Fitting a nanobody to a bacterial dehydratase

A lysine projects from a helix of the target, a putative bacterial pterin-4-alpha-carbinolamine dehydratase, toward the CDR2 loop of a nanobody. Every structure and binding outcome here is computed, and none is measured.

Target: MNPLSQETCTPCRRGAVGLTPAEVAALLPQLPRWDHIEIEGIPQLQRRFPFKTYLQGLKFVHQVAHLAEENHHHPVLVLEWAQVTVRWWTHTLGGLHRNDFILAARCDDLYREFLRPHFV

Starting nanobody: QVKLEESGGGSVQTGGSLRLTCAASGRTLGIFAMGWFRQAPGKEREFVSGIEWIDGKTGYADSVKGRFTISRDNAKNTVDLQMNSLKPEDTAIYYCAAKVYIFRMSDESKYKYWGQGTQVTVSS

Co-folded model of the target and the binder:
């Protein structure tokens, strides 16, 4: 169980303060399957999610997209044969906010449901 | 945002058939799956059948397998439940429901949108 996925996202308004390096370091161990990467100087959270088929990956993209819309916070989604890559960061900060960690954890929860038998 | 409307209920004799339709309207792009639940007098509501929106993957309660068929019409945003070989124990109010997230089809607590229900009565 990941307590991050139980938290509620907060609006990230103009003037919001991003996470310090110490805060990021404290949160990263709670997302052991996510990579802390940097693209063009912007820190991001990234995970690749494997799937057996392209269509299973599309279903996951749909789930993550809906999660993003409900929380007014959007990732990069890359759908490929046999995998989906998800990247979270906060555009208005050019870096990481606690919401990125919350939503990454919720992606992990969604993926666990894809791994379970999906019947009555 | 999502409105569900059932139709097709009614009365039939044992061995008969009925076709229920659920029409979805509103912000339907967010729907992951739609399902049918039923509640007989004095009993808890139970899962009947479900269908996933994108690829049409289906699930059925054991009590209806082989007799009921769920299908989806993407163009009409409708889901149908064809009920064959009906029995008196199929008598119930049938509810259409929709869920946004991937969870077990049979977990009614995960369905966000519900129709008002349609009565199905199967006489001896």

Numbering runs sequentially along each chain, not by an antibody scheme, and mutations are always in the binder. The lysine is target K59. The site also takes in neighboring helical residues and the target's tail, P117 to V120. Each variant is made from, and compared with, the best so far, called the working design.

We begin with G to S at position 30 and I to D at position 102. In CDR1, G30 grazes target H62 and H66; in CDR3, I102 rests against target Q63, F114 and H118, its backbone hydrogen-bonded to Q63. Should these mutations be adopted, the target is predicted to be held more weakly, so they are dropped. No reliable pose emerges. Burying a charge may be costly, but neither mutation is isolated.

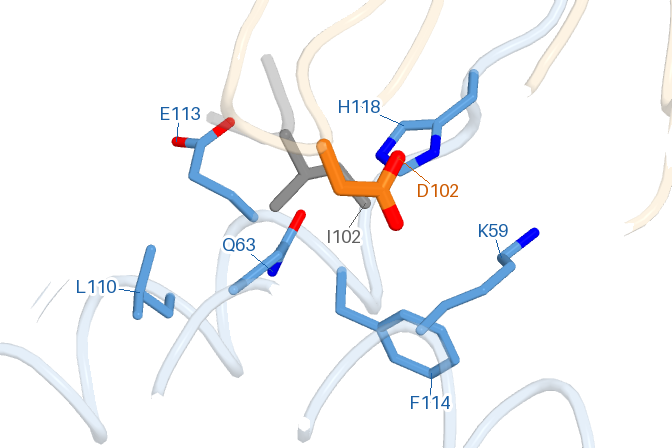
I to D at position 102, old side chain gray and new orange, with target residues including Q63, F114 and H118 in blue. Dashes in these pictures mark polar contacts in a single prediction; some don't hold up in repeat predictions, and the text doesn't count them.

Next come E to I at position 52 and F to H at position 103. E52 forms a salt bridge with target K59, and F103 leans on target E113. This binder is computed to bind more weakly than the working design, which stays. Its placement is uncertain, though losing the salt bridge is a plausible cause.

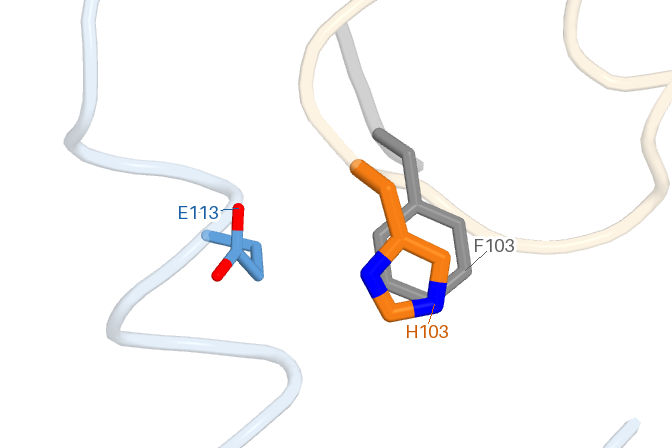
F to H at position 103, with target E113.

Now take D to R at position 55, where the aspartate lies against target K59 and pairs with its charge. The predicted effect on affinity is detrimental, and D55 remains. There is no trustworthy pose, but arginine would presumably repel the lysine.

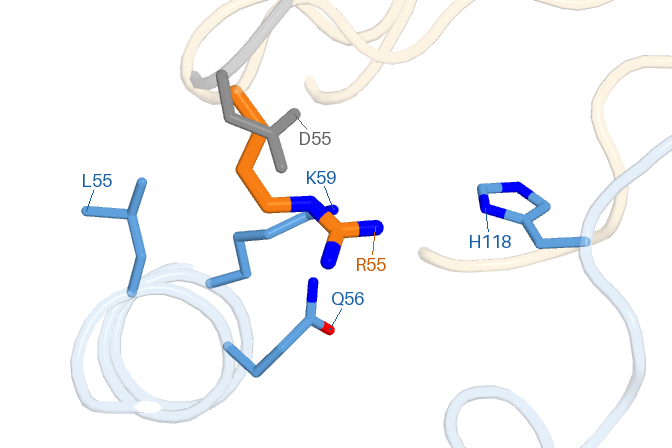
D to R at position 55, overlaid on the earlier pose, with target L55, Q56 and K59.

Consider K to E at position 57 with T to N at position 58. Neither original CDR2 residue touches the target steadily. The binder bearing both is expected to stick better, and becomes the working design. E57 forms a salt bridge with target K59, while N58 brushes target F119. Reversing the charge beside the lysine is an appealing explanation, although N58 may contribute.

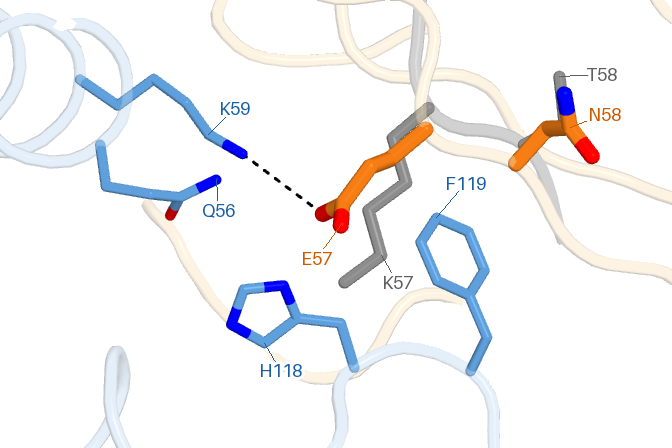
K to E at position 57 and T to N at position 58, with target K59 and F119.

Another variant combines D to Y at position 55 and E to D at position 57, replacing acids that both pair with target K59. In the model, this seems to disfavor complex formation, so neither is kept. D57 retains the bridge and meets target F119; Y55 lies on K59 and hydrogen-bonds to target H62, but has no charge. Binder F32 and I54 leave K59, binder L29 loses its backbone bond to H62, and binder R104 approaches the like-charged target R116. The larger ring may be shifting the interface.

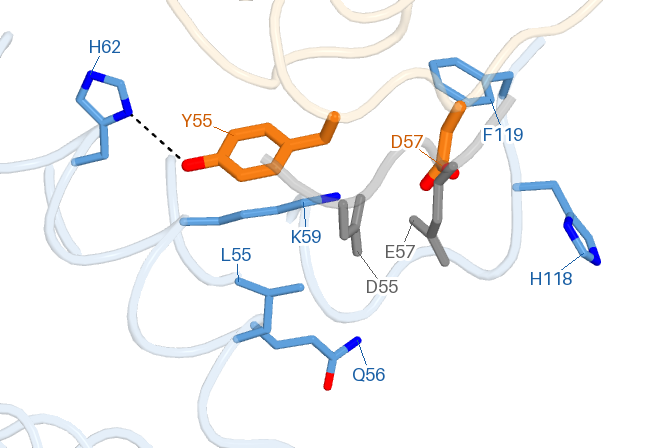
D to Y at position 55 and E to D at position 57, with target K59, H62 and F119.

G to S at position 30 returns, with R to L at position 104. G30 skims target H62 and H66; R104 contacts target V120 and hydrogen-bonds to its backbone. The likely effect, as computed, is stronger binding, and both are carried forward. S30 touches as lightly as glycine did, while L104 settles against target F119 and V120. Leucine plausibly suits this nonpolar patch, though its share is not isolated. With serine tolerated here, D102 looks the likelier problem in the first variant.

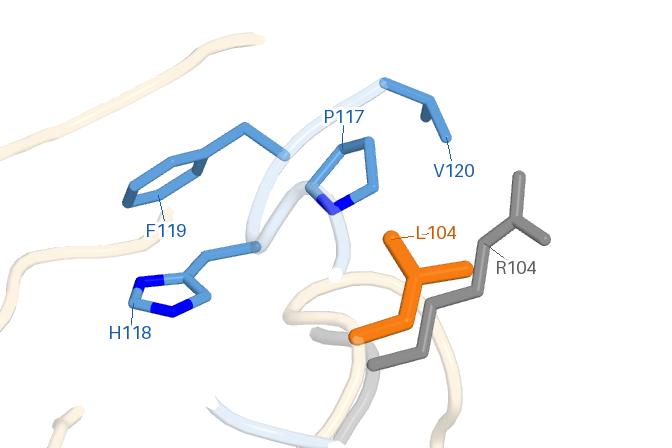
R to L at position 104, with target P117 through V120.

F to W at position 32 enlarges a CDR1 ring that sits against target K59, H62 and Q63. Should it be adopted, the target is expected to be held far more weakly, so F32 stays. Tryptophan meets the same residues, but binder E52 loses a hydrogen bond to target H118. The contacts hardly explain so large a drop.

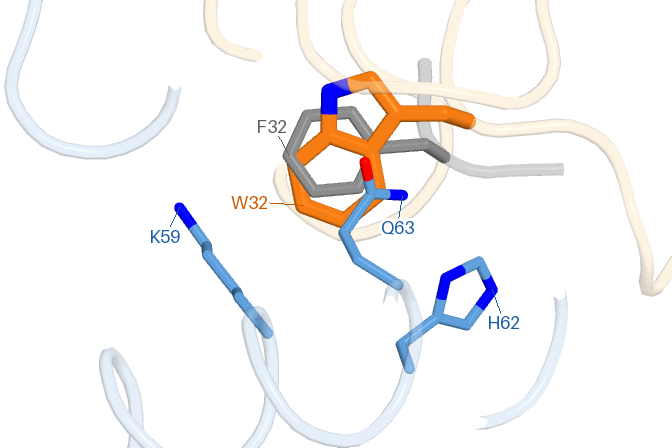
F to W at position 32, with target K59, H62 and Q63.

Now pair D to Q at position 55 with I to F at position 102. D55 bridges to target K59, and I102 nestles among target Q63, F114 and H118. This binder is predicted to bind far more weakly and is discarded. No dependable pose is found; a lost charge, an oversized ring or both could be responsible.

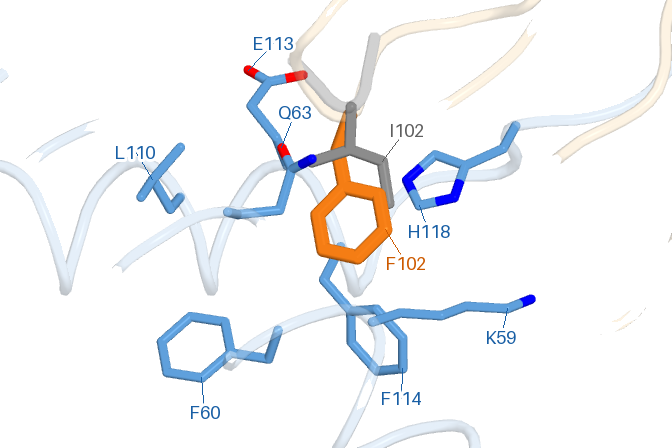
I to F at position 102, with target Q63, F114 and H118.

The next variant has F to H at position 32 and L to Y at position 104. F32 covers target K59, H62 and Q63, and L104 meets target F119 and V120. The modelled effect on affinity is strongly detrimental, and the working design stands. Y104 spreads along the target's tail and bonds to the V120 backbone, while H32 only grazes phenylalanine's partners. Looser packing at position 32 may outweigh the added tail contacts.

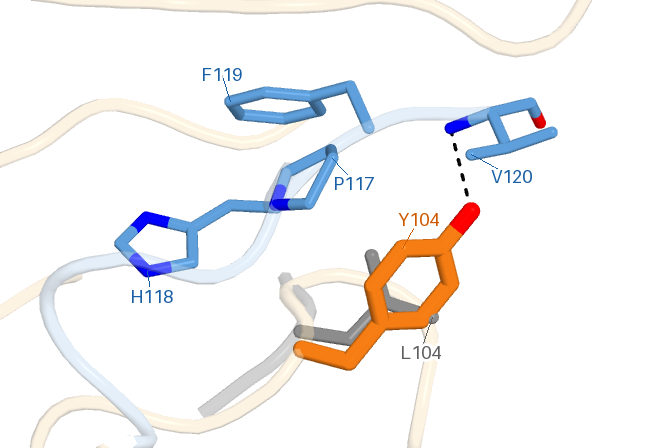
L to Y at position 104, with target P117 through V120.

E to I at position 52 now appears alone. The glutamate bridges to target K59, hydrogen-bonds to target H118 and touches target F119. The binder bearing isoleucine is predicted to stick less well, so E52 is retained. I52 still lies against K59 and F119, suggesting that packing cannot replace the carboxylate's polar bonds.

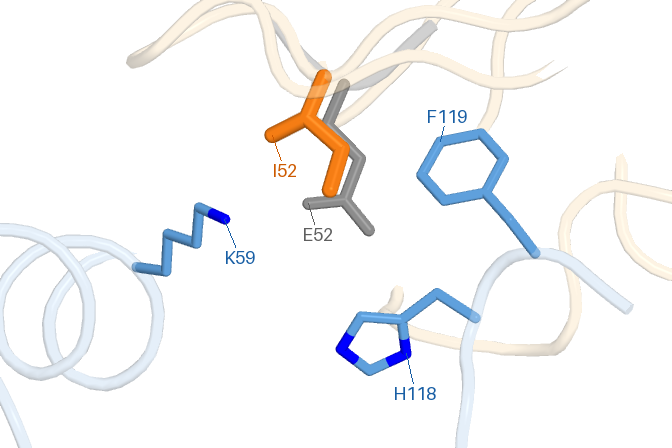
E to I at position 52, with target K59, H118 and F119.

F to S at position 103 removes the ring resting on target E113. In the prediction, this seems to favor complex formation, and it joins the working design. S103 lightly touches target E113 and H118; binder I102 now reaches E113, while binder F32 leaves target H62. A small polar residue may suit the acidic neighbor and leave I102 room to settle.

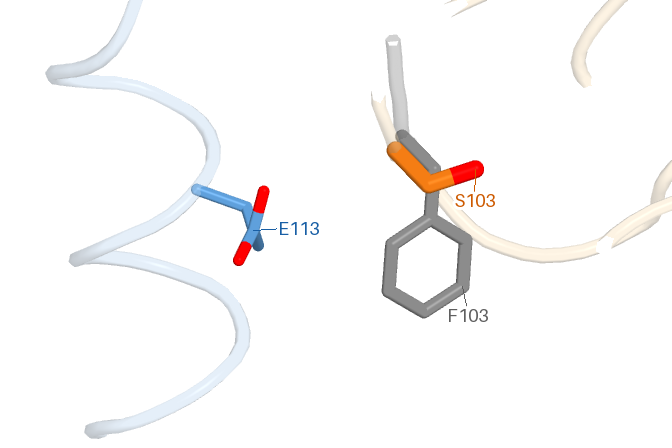
F to S at position 103, with target E113.

L to M at position 104 changes a residue that now contacts target V120. The expected effect is that binding gets neither stronger nor weaker, and leucine stays. Methionine lies against target H118 and F119 instead, apparently an even trade.

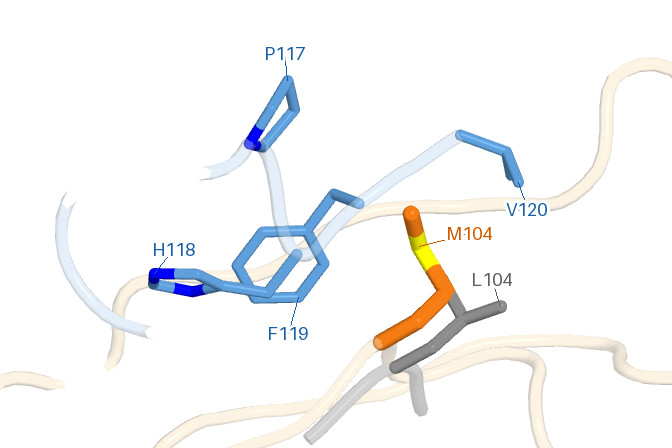
L to M at position 104, with target P117 through V120.

Take S to G at position 30 with D to S at position 55. S30 brushes target H62 and H66, while D55 touches target L55 and bridges to target K59. Should both be adopted, the modelled hold on the target becomes far weaker, so they are set aside. G30 only skims H66, and S55 scarcely reaches K59. Binder F32, E52 and I54 lose packing against target Q63, F119 and K59, respectively. The missing aspartate fits earlier losses, though glycine may add to the cost.

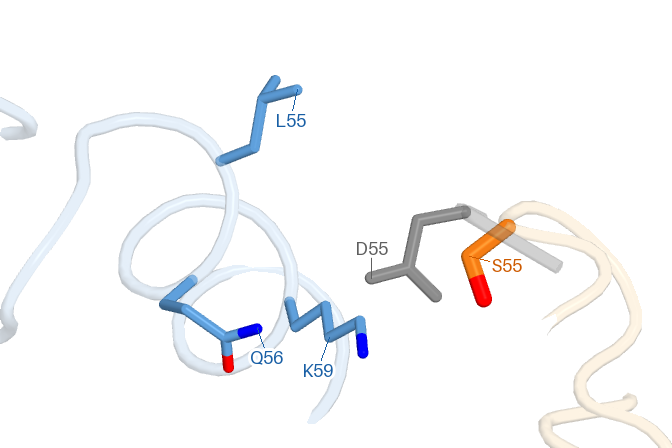
D to S at position 55, with target L55, Q56 and K59.

Next are N to I at position 58 and M to T at position 105. N58 grazes target F119; M105 rests on that ring and shares a backbone-to-backbone hydrogen bond with target H118. This binder is computed to bind far more weakly and is not kept. Its pose is unresolved. Short, branched threonine might disturb the pairing with the tail, but I58 could also be responsible.

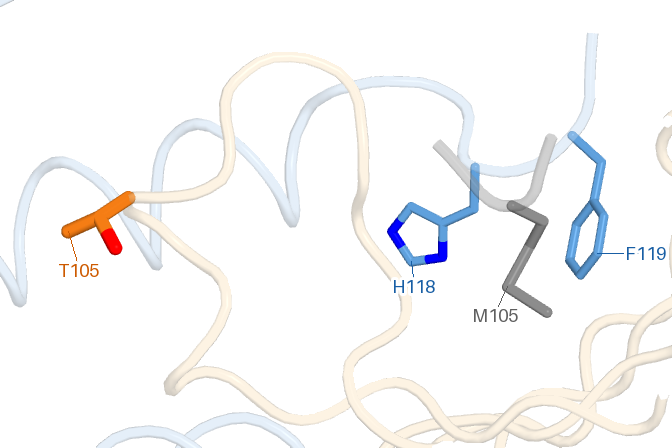
M to T at position 105, overlaid on the earlier pose, with target H118 and F119.

Consider I to V at position 31 and V to I at position 100. I31 just reaches target H62; V100 lies on target H66, its backbone bonded to target Q63. No appreciable effect on affinity is expected, and the working design is unchanged. Both new residues keep these contacts, and a backbone bond presumably depends little on one methyl group.

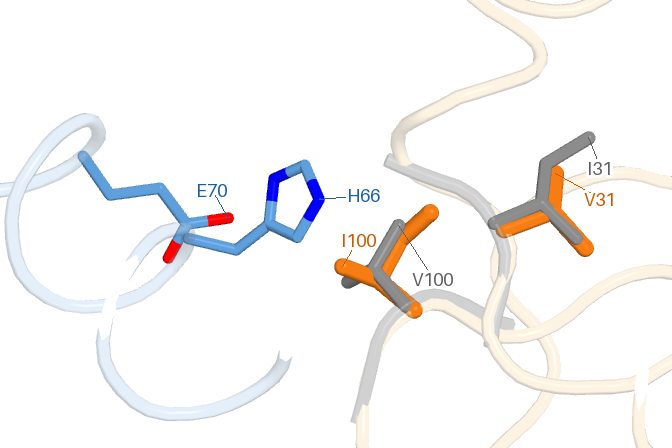
I to V at position 31 and V to I at position 100, with target H66 and E70.

E to R at position 52 reverses the charge of the residue engaging target K59, H118 and F119. The binder bearing arginine is predicted to stick far less well, so glutamate stays. No convincing pose results; repulsion from K59 and added bulk are likely reasons.

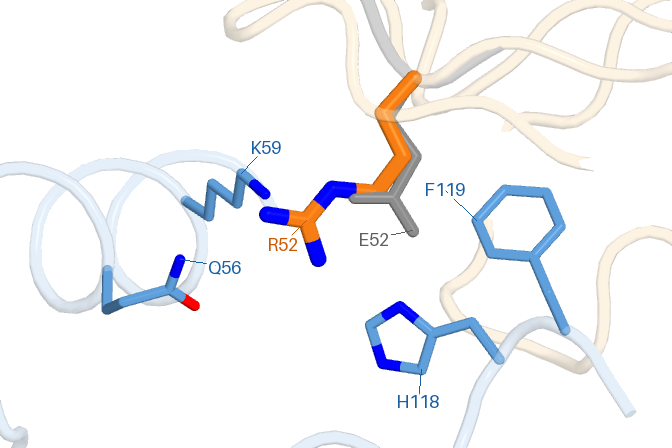
E to R at position 52, overlaid on the earlier pose, with target K59, H118 and F119.

The best design therefore carries S30, E57, N58, S103 and L104. It is predicted to bind far better than the start, with moderate confidence in the modelled interface.

Final nanobody: QVKLEESGGGSVQTGGSLRLTCAASGRTLSIFAMGWFRQAPGKEREFVSGIEWIDGENGYADSVKGRFTISRDNAKNTVDLQMNSLKPEDTAIYYCAAKVYISLMSDESKYKYWGQGTQVTVSS

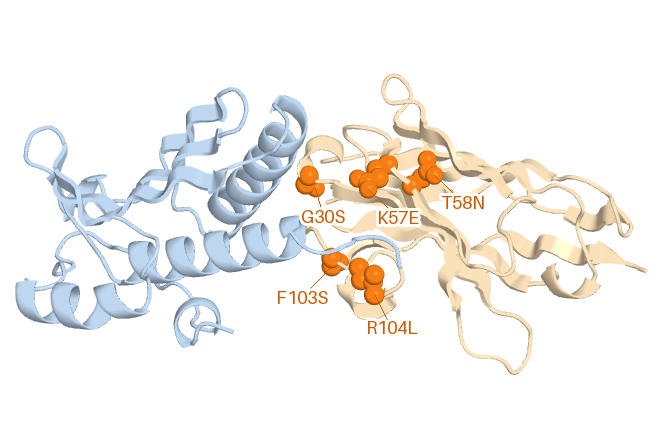
The final complex, target pale blue and binder pale orange, with side chains that differ from the start as orange spheres.

The predictions favor acidic side chains at binder positions 52, 55 and 57 around target K59, with binder F32 and I54 packed alongside. In CDR3, V100 and I102 offer backbone bonds to target Q63, and I102 supplies nonpolar contact with target F114. Binder Y101, never varied, lies against target H66, L67 and L110 and hydrogen-bonds to target E70. Toward the target's tail, the models favor a small serine at binder position 103, leucine or methionine at 104, and keeping M105. They argue against removing or reversing the negative charges near K59 or enlarging F32 and, less certainly because the mutations come in pairs, against histidine at 32 and aspartate or phenylalanine at 102.